The target is 8-oxo-dGTP diphosphatase from Eubacteriales.

Target sequence: MSRSEKVILTVLCMVYEDDQILLQDRVKGDWQGLTFPGGHVEKKESFVKAVIREVYEETGLTIYHPRICGIKQFQTKEEERFVIVLFKANQFSGVLTSSEEGEMQWVNRKDLSQLHLAEDFMELLQIFDSEDLNEFYYKEETMDCEICIY

Starting minibinder sequence: QPPPPRTETQVYAAMFRAIEEWREEVGSRSGNPSIKLRKRVDPDDPDDVPPRAEFHDPDGNTLELKYNKDGRLLERREERR

Modelled complex:
Amino acid sequence: MSRSEKVILTVLCMVYEDDQILLQDRVKGDWQGLTFPGGHVEKKESFVKAVIREVYEETGLTIYHPRICGIKQFQTKEEERFVIVLFKANQFSGVLTSSEEGEMQWVNRKDLSQLHLAEDFMELLQIFDSEDLNEFYYKEETMDCEICIY
Amino acid sequence: QPPPPRTETQVYAAMFRAIEEWREEVGSRSGNPSIKLRKRVDPDDPDDVPPRAEFHDPDGNTLELKYNKDGRLLERREERR
């Protein structure tokens, strides 16, 4: 038996300046919400280059010195390991643009509770904001939806 | 009329604020902390489990929070090493 497993590798980035966070307001699909820019890591691509590329593609901004702050991961029902490498960056350049997938907008942290946020947003924010929380893990051993943050 | 129930975002914001305040109070700044959450999956299902959180650190400091279906805190339990 192989010691490998099928993996879906993705990145997300909290691009921020002071209390402002850059979020995407998706305009398609059911039960969307404000979410962080990001996407798939391509074959043979480094994670750092992937996050820089994805942020540029979705926002028009070039980020500098992105830092890994954690991982979200879980097993899918298809027995694949879904991995989201979480980055943050507070240095960037360029002109913010929106895409056909949704508007990009700067959101003040104080306004988050008034907005329609993507599922698990507040949990991810704890990892982005912490020096000692590293992982968002879905535990699906029971019928309950249990989240572990380590 | 009674006030509307808290939104999921409001509950989680309050929950994480309480955890951070507890960590500052007991000086929990290092080691391998653990937070376990149980989410409300379907707010329209009367049998759905109410939101709750458990914080633990390696020193034995713990905080447990339990909320009702309106998103208000029902129970807070603390343990210090």
């Amino acid at each position: 038996m192989s010691r490998s497993e099928k993996v879906i590798l993705t990145v997300l980035c909290m691009v921020y300046e002071d209390d402002q966070i850059l979020l995407q307001d998706r305009v398609k699909g059911d039960w969307q919400g404000l979410t962080f820019p990001g996407g798939h890591v391509e074959k043979k691509e480094s994670f750092v280059k992937a996050v820089i590329r994805e942020v540029y593609e979705e926002t028009g901004l070039t980020i500098y010195h992105p830092r890994i702050c954690g991982i979200k991961q879980f097993q899918t029902k298809e027995e694949e390991r879904f991995v989201i490498v979480l980055f943050k960056a507070n240095q960037f350049s360029g002109v913010l643009t929106s895409s056909e997938e949704g508007e990009m907008q700067w959101v003040n942290r104080k306004d988050l509770s008034q907005l329609h946020l993507a599922e698990d947003f507040m949990e991810l924010l704890q990892i982005f904001d912490s020096e000692d929380l590293n992982e968002f893990y879905y535990k699906e051993e029971t019928m309950d939806c249990e989240i572990c943050i380590y | 009329q009674p006030p509307p129930p808290r939104t999921e975002t409001q509950v989680y914001a309050a929950m994480f604020r309480a955890i951070e305040e507890w960590r500052e109070e007991v000086g929990s700044r290092s080691g391998n902390p653990s937070i376990k959450l149980r989410k409300r999956v379907d707010p329209d299902d009367p049998d759905d489990v109410p939101p709750r959180a458990e914080f633990h650190d390696p020193d034995g400091n713990t905080l447990e929070l339990k909320y009702n279906k309106d998103g208000r805190l029902l129970e807070r339990r603390e343990e210090r090493r």

All structures and binding outcomes described here are computed predictions, and none has been measured.

The first variant combines Ser30→Asn and Lys36→Ala in the binder and ranks lower than the starting sequence, which remains the parent sequence. Ser30, in a loop, only grazes target Asp132, and Asn30 makes no lasting contact. On the first strand, Lys36 brushes target Glu146, Ile147 and Cys148, whereas alanine no longer reaches Cys148. Such faint contacts do not clearly explain the drop.

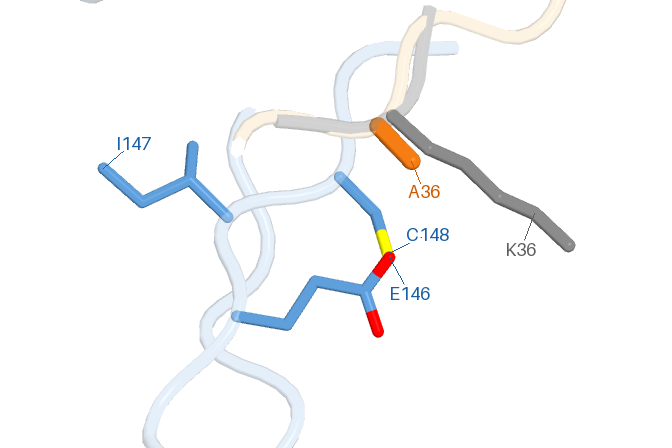
Lys36→Ala, with the old side chain in gray, the new one in orange, and target Glu146, Ile147 and Cys148 in blue. Only one of the repeated predictions is pictured each time, with dashes for its possible hydrogen bonds; the discussion ignores those that don't recur across predictions.

Thr9→Asn, in the binder's first helix, ranks higher. Threonine rests against target Ser113, Leu117 and Met122. Asparagine gives up Met122 but keeps the others and adds a hydrogen bond to the backbone of target Leu115. Its amide reaches farther than the threonine hydroxyl, which may suit the backbone of this target loop. The mutation is carried forward.

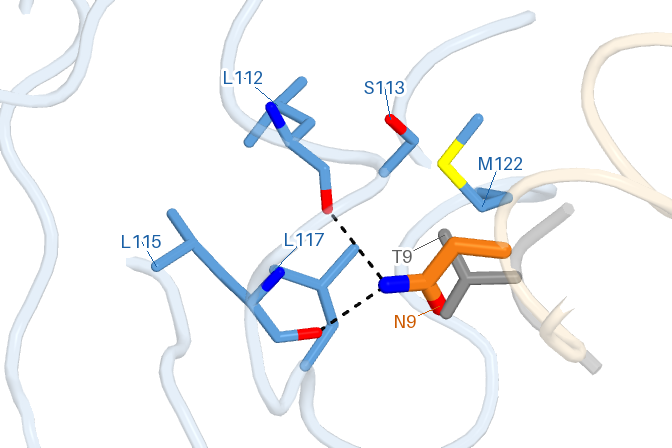
Thr9→Asn beside target Leu112, Ser113, Leu115, Leu117 and Met122.

With Ile35→Val and Leu37→His, the binder ranks far worse than the parent sequence. Both original strand residues form backbone hydrogen bonds, Ile35 with target Ile149 and Leu37 with target Ile147, and the leucine also lies against target Glu123 and Ile147. The variant has no reliably predicted binding mode. A polar ring may fit poorly beside Ile147, but the shorter valine could also contribute.

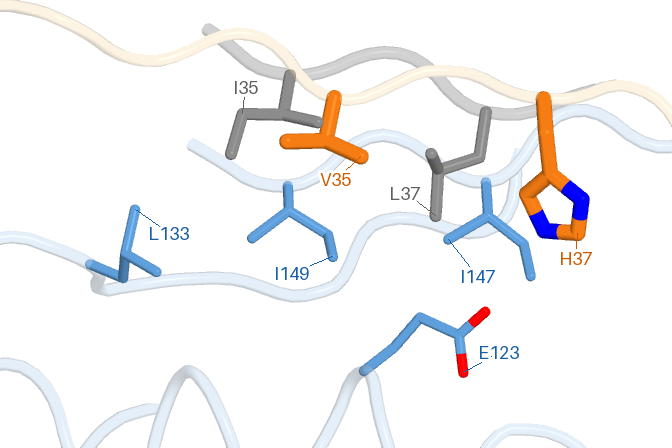
Leu37→His and Ile35→Val with target Glu123, Leu133, Ile147 and Ile149.

Pairing Ala13→Val with Lys39→Tyr gives a variant that ranks much lower. In the helix, Val13 presses on target Met122, which alanine only skims. Loop residue Lys39 forms salt bridges with target Asp120 and Glu123 and contacts Ile147, while tyrosine merely grazes Glu123. Binder Tyr12 gains a hydrogen bond to Glu123, and binder Leu37 loses its packing against Ile147. Removing a positive charge from this acidic patch is the likeliest cause, although it is not tested alone.

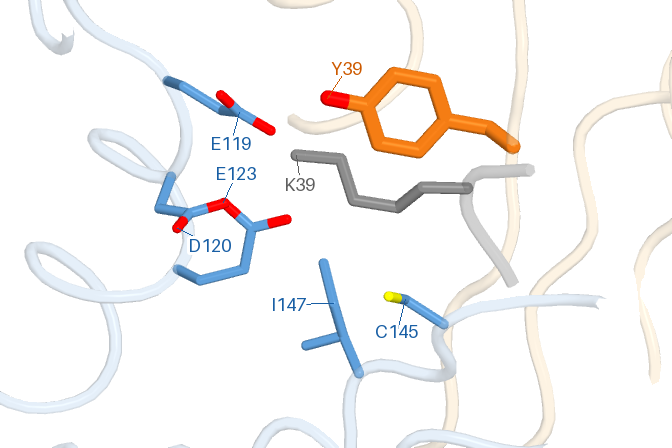
Lys39→Tyr near target Glu119, Asp120, Glu123, Cys145 and Ile147.

Ile35→Trp on its own ranks far lower. Where isoleucine pairs its backbone with target Ile149, the tryptophan variant cannot be placed on the target with confidence. Tryptophan offers the same backbone groups, so the side chain presumably matters: a bulky indole may leave the chains too little room to pair.

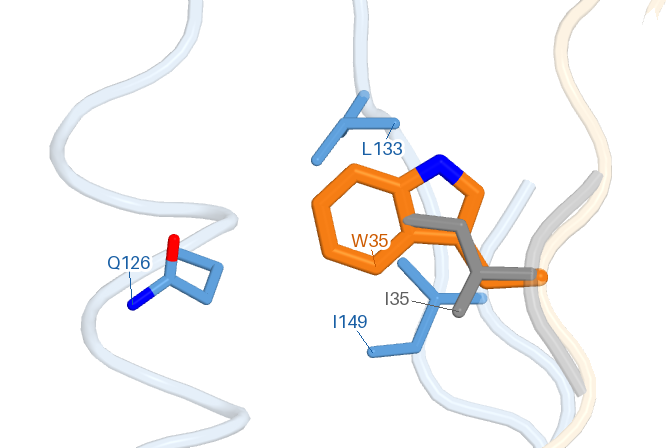
Ile35→Trp alongside target Gln126, Leu133 and Ile149.

The variant carrying Arg23→Tyr and Leu37→Asn ranks much worse. In the parent sequence, helix residue Arg23 forms a salt bridge with target Asp132, and Leu37 sets a nonpolar side chain against target Ile147. The mutations remove both the charge and the aliphatic surface. Either loss could be responsible, and the modelled complex is too uncertain to show new contacts.

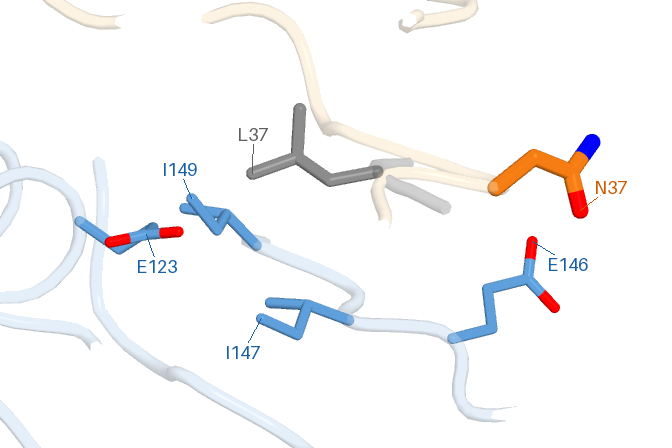
Leu37→Asn, with the variant overlaid on the pose of the parent sequence, near target Glu123, Glu146, Ile147 and Ile149.

Tyr12→Met together with Ile35→Arg ranks far below the parent sequence. Tyr12 normally leans from the helix onto target Met122, and Ile35 bonds to the backbone of target Ile149, but no dependable arrangement emerges for the variant. A long, charged arginine is plausibly a poor neighbor for target Leu133 and Ile149, though its effect cannot be separated from that of the methionine.

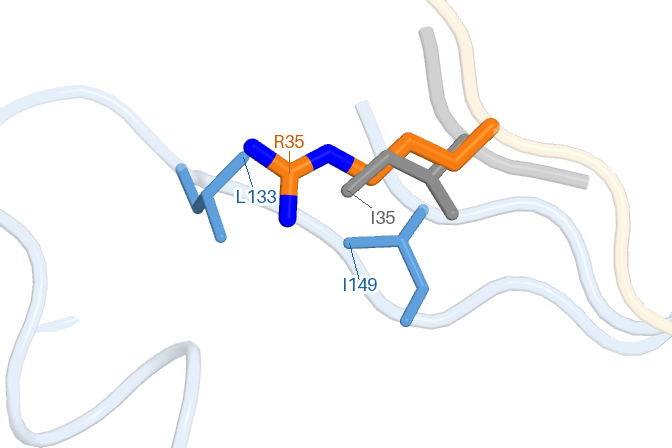
Ile35→Arg next to target Leu133 and Ile149.

When Arg23→Gly is the only mutation, the binder ranks much lower. The salt bridge to target Asp132 disappears, and glycine makes no persistent contact in its place. This suggests that the charge pair is important, although glycine may also destabilize the helix.

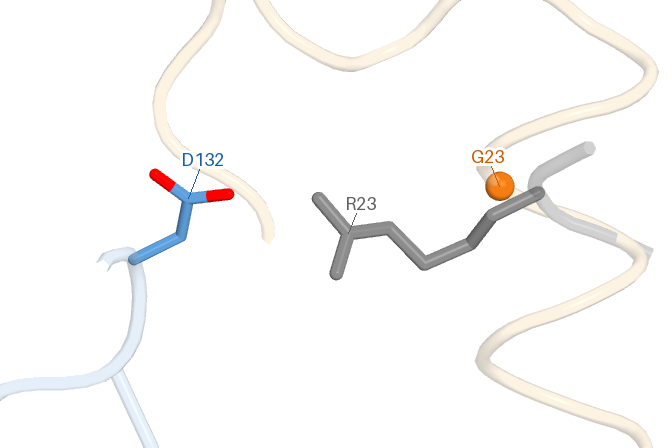
Arg23→Gly opposite target Asp132.

Arg23→Glu with Ile35→Tyr ranks far worse. The binder's position becomes uncertain, so neither the salt bridge to target Asp132 nor the backbone bond to target Ile149 has an identifiable replacement. Glutamate would be expected to repel Asp132, and tyrosine may crowd the strand as proposed for tryptophan.

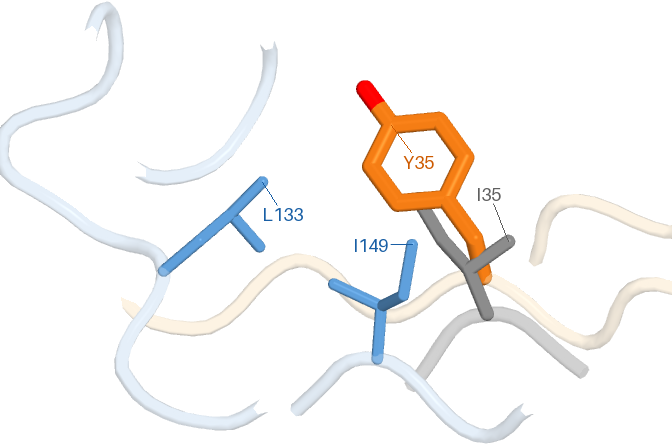
Ile35→Tyr with target Leu133 and Ile149.

With Phe16→Met and Leu37→Ile, the variant ranks lower. From the helix, Phe16 spreads its ring across target Met122, Glu123, Gln126 and Ile149, of which methionine retains only Gln126. Ile37 keeps the backbone bond to target Ile147 but loses the packing against Glu123 and Ile147. Elsewhere, binder Ile35 settles against target Leu133, while binder Asn9 loses its packing against target Ser113 and its bond to the Leu115 backbone. Losing the broad aromatic contact may explain the drop, but this pair does not isolate it.

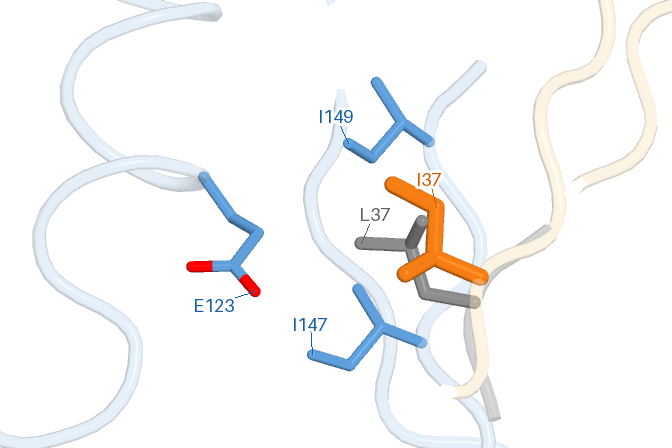
Leu37→Ile near target Glu123, Ile147 and Ile149.

Combining Gln10→Asn with Arg23→Glu makes the binder rank far lower. No trustworthy complex is predicted. Helix residue Gln10 has only a glancing contact with target Ser113 in the parent sequence, so reversing the charge that faces target Asp132 seems the more probable cause.

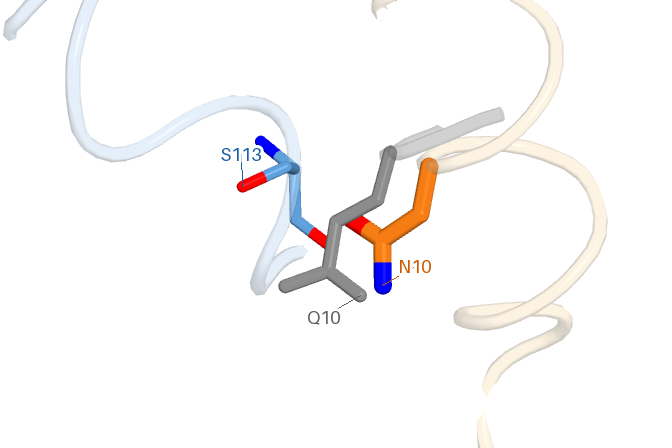
Gln10→Asn beside target Ser113.

The single mutation Arg23→Gln ranks much worse. Glutamine forms no enduring contact with the target, and new packing of binder Gln10 against target Ser113 does not compensate. Because glutamine is well suited to helices, the result points to the lost salt bridge with target Asp132 as the problem shared with the glycine variant.

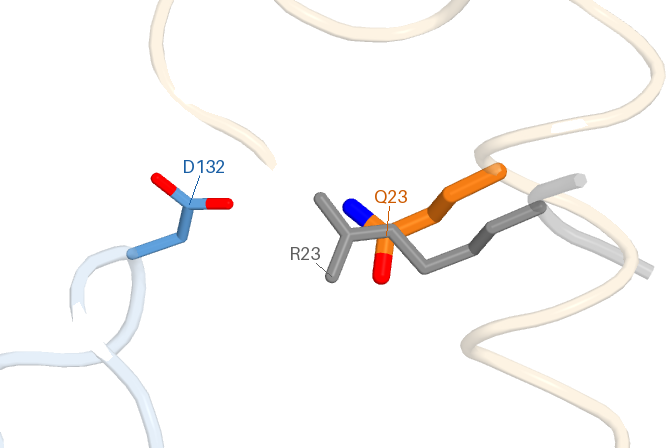
Arg23→Gln facing target Asp132.

A variant with Gln10→Glu and Leu37→Ile ranks better. Glu10 trades a light touch on target Ser113 for a hydrogen bond to target Gln114, whose amide can donate to a carboxylate. Ile37 keeps the backbone bond to target Ile147 but lacks leucine's packing against that residue and Glu123. New hydrogen bonds also join binder Asn9 to the backbone of target Ser113, and the backbones of binder Lys39 and target Cys145. The added bonds and isoleucine's preference for strands may each help, and both mutations enter the parent sequence.

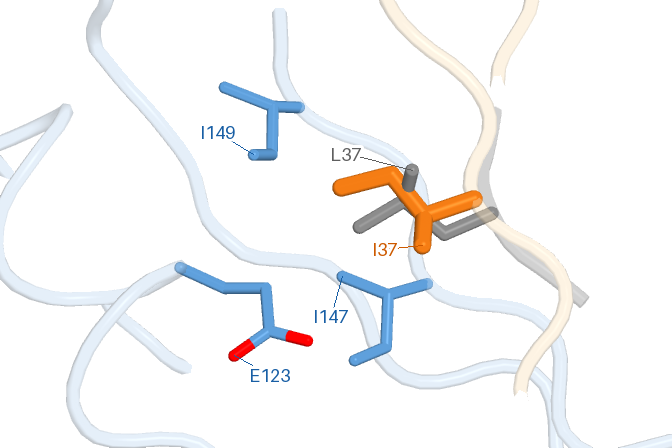
Leu37→Ile alongside target Glu123, Ile147 and Ile149.

Lys36→His ranks about the same as the parent sequence. Lysine only skims the target strand, whereas histidine hydrogen-bonds to target Glu146 and rests on Cys148, and binder Val41 now meets target Cys145. In exchange, binder Asn9 loses its bond to the target Ser113 backbone, Tyr12 its packing against target Glu123, and Arg38 its salt bridge with target Asp144. The gains and losses may cancel, and lysine is retained.

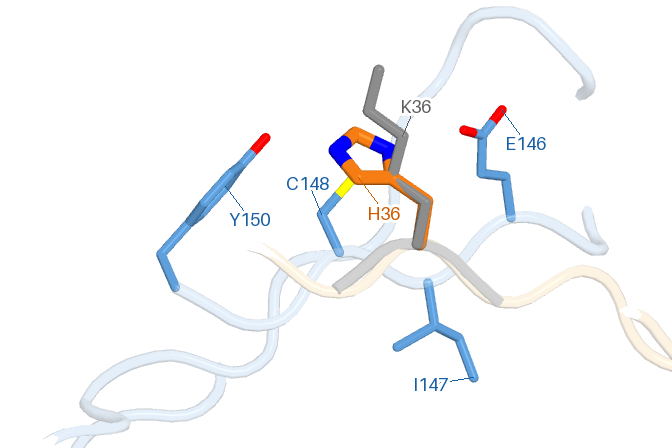
Lys36→His with target Glu146, Ile147, Cys148 and Tyr150.

Introducing Tyr12→Val and Ser30→Pro makes the binder rank higher. Valine contacts target Met122 and Glu123 just as tyrosine does, so a ring appears unnecessary there. Ser30 has no lasting partner, but Pro30 lies against target Asp132, and the backbone of neighboring Gly31 hydrogen-bonds to the same aspartate. Proline may stiffen the loop in a helpful shape, though neither mutation is tested alone. Binder Asn9 regains target Met122 while losing Leu117 and the Ser113 backbone bond. Binder Lys39 loses its backbone bond to target Cys145, and binder Glu8 approaches the like charge of target Asp120. Both mutations are carried forward.

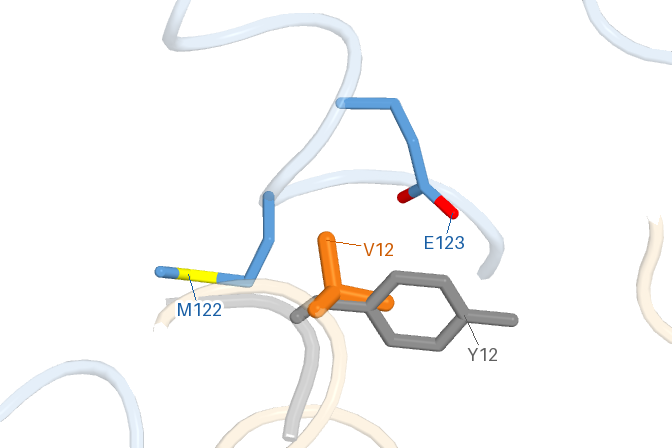
Tyr12→Val beside target Met122 and Glu123.

Glu10→Tyr with Phe16→His ranks worse. Tyr10 leans on target Ser113 instead of bonding to Gln114. His16 keeps target Gln126 but loses phenylalanine's contacts with Glu123 and Ile149. Binder Asn9 recovers its bond to the Ser113 backbone, while binder Glu8 comes near the negative charge of Glu123. A smaller, more polar ring may cover Ile149 poorly, although the lost Gln114 bond could also matter.

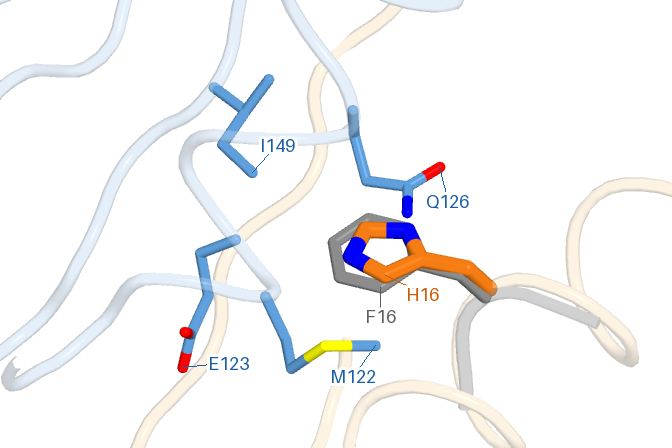
Phe16→His near target Met122, Glu123, Gln126 and Ile149.

The best design carries Thr9→Asn, Gln10→Glu, Tyr12→Val, Ser30→Pro and Leu37→Ile. It ranks far higher than the starting sequence, and its interface is predicted with confidence.

Final minibinder sequence: QPPPPRTENEVVAAMFRAIEEWREEVGSRPGNPSIKIRKRVDPDDPDDVPPRAEFHDPDGNTLELKYNKDGRLLERREERR

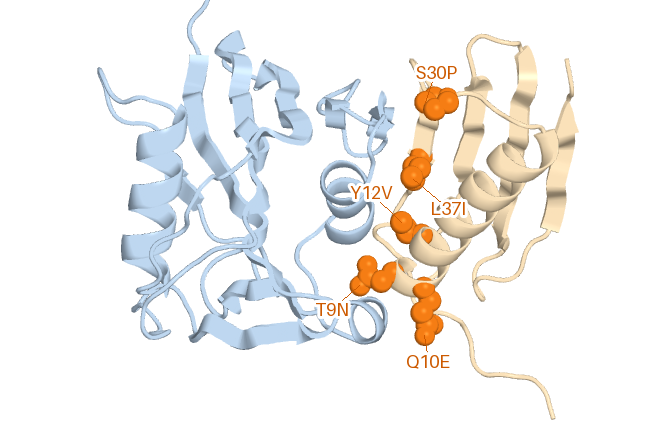
The final complex, with the target in pale blue, the binder in pale orange, and side chains that differ from the start as orange spheres.

For this target, the predictions favor a binder strand that pairs with target Ile147 and Ile149, with isoleucine at binder position 35 and isoleucine or leucine at 37. They also favor positive charges opposite the target's acids: arginine at 23 for Asp132 and, less certainly, lysine at 39 for Asp120 and Glu123. Along the binder helix, asparagine at 9 is the only gain shown in isolation, while paired mutations support glutamate at 10, valine at 12 and phenylalanine at 16, as well as proline at loop position 30. The predictions most clearly disfavor removing the positive charge at 23 and placing tryptophan at 35. Other replacements at 35, polar residues at 37 and tyrosine at 39 also appear best avoided, although each is seen only alongside a second mutation.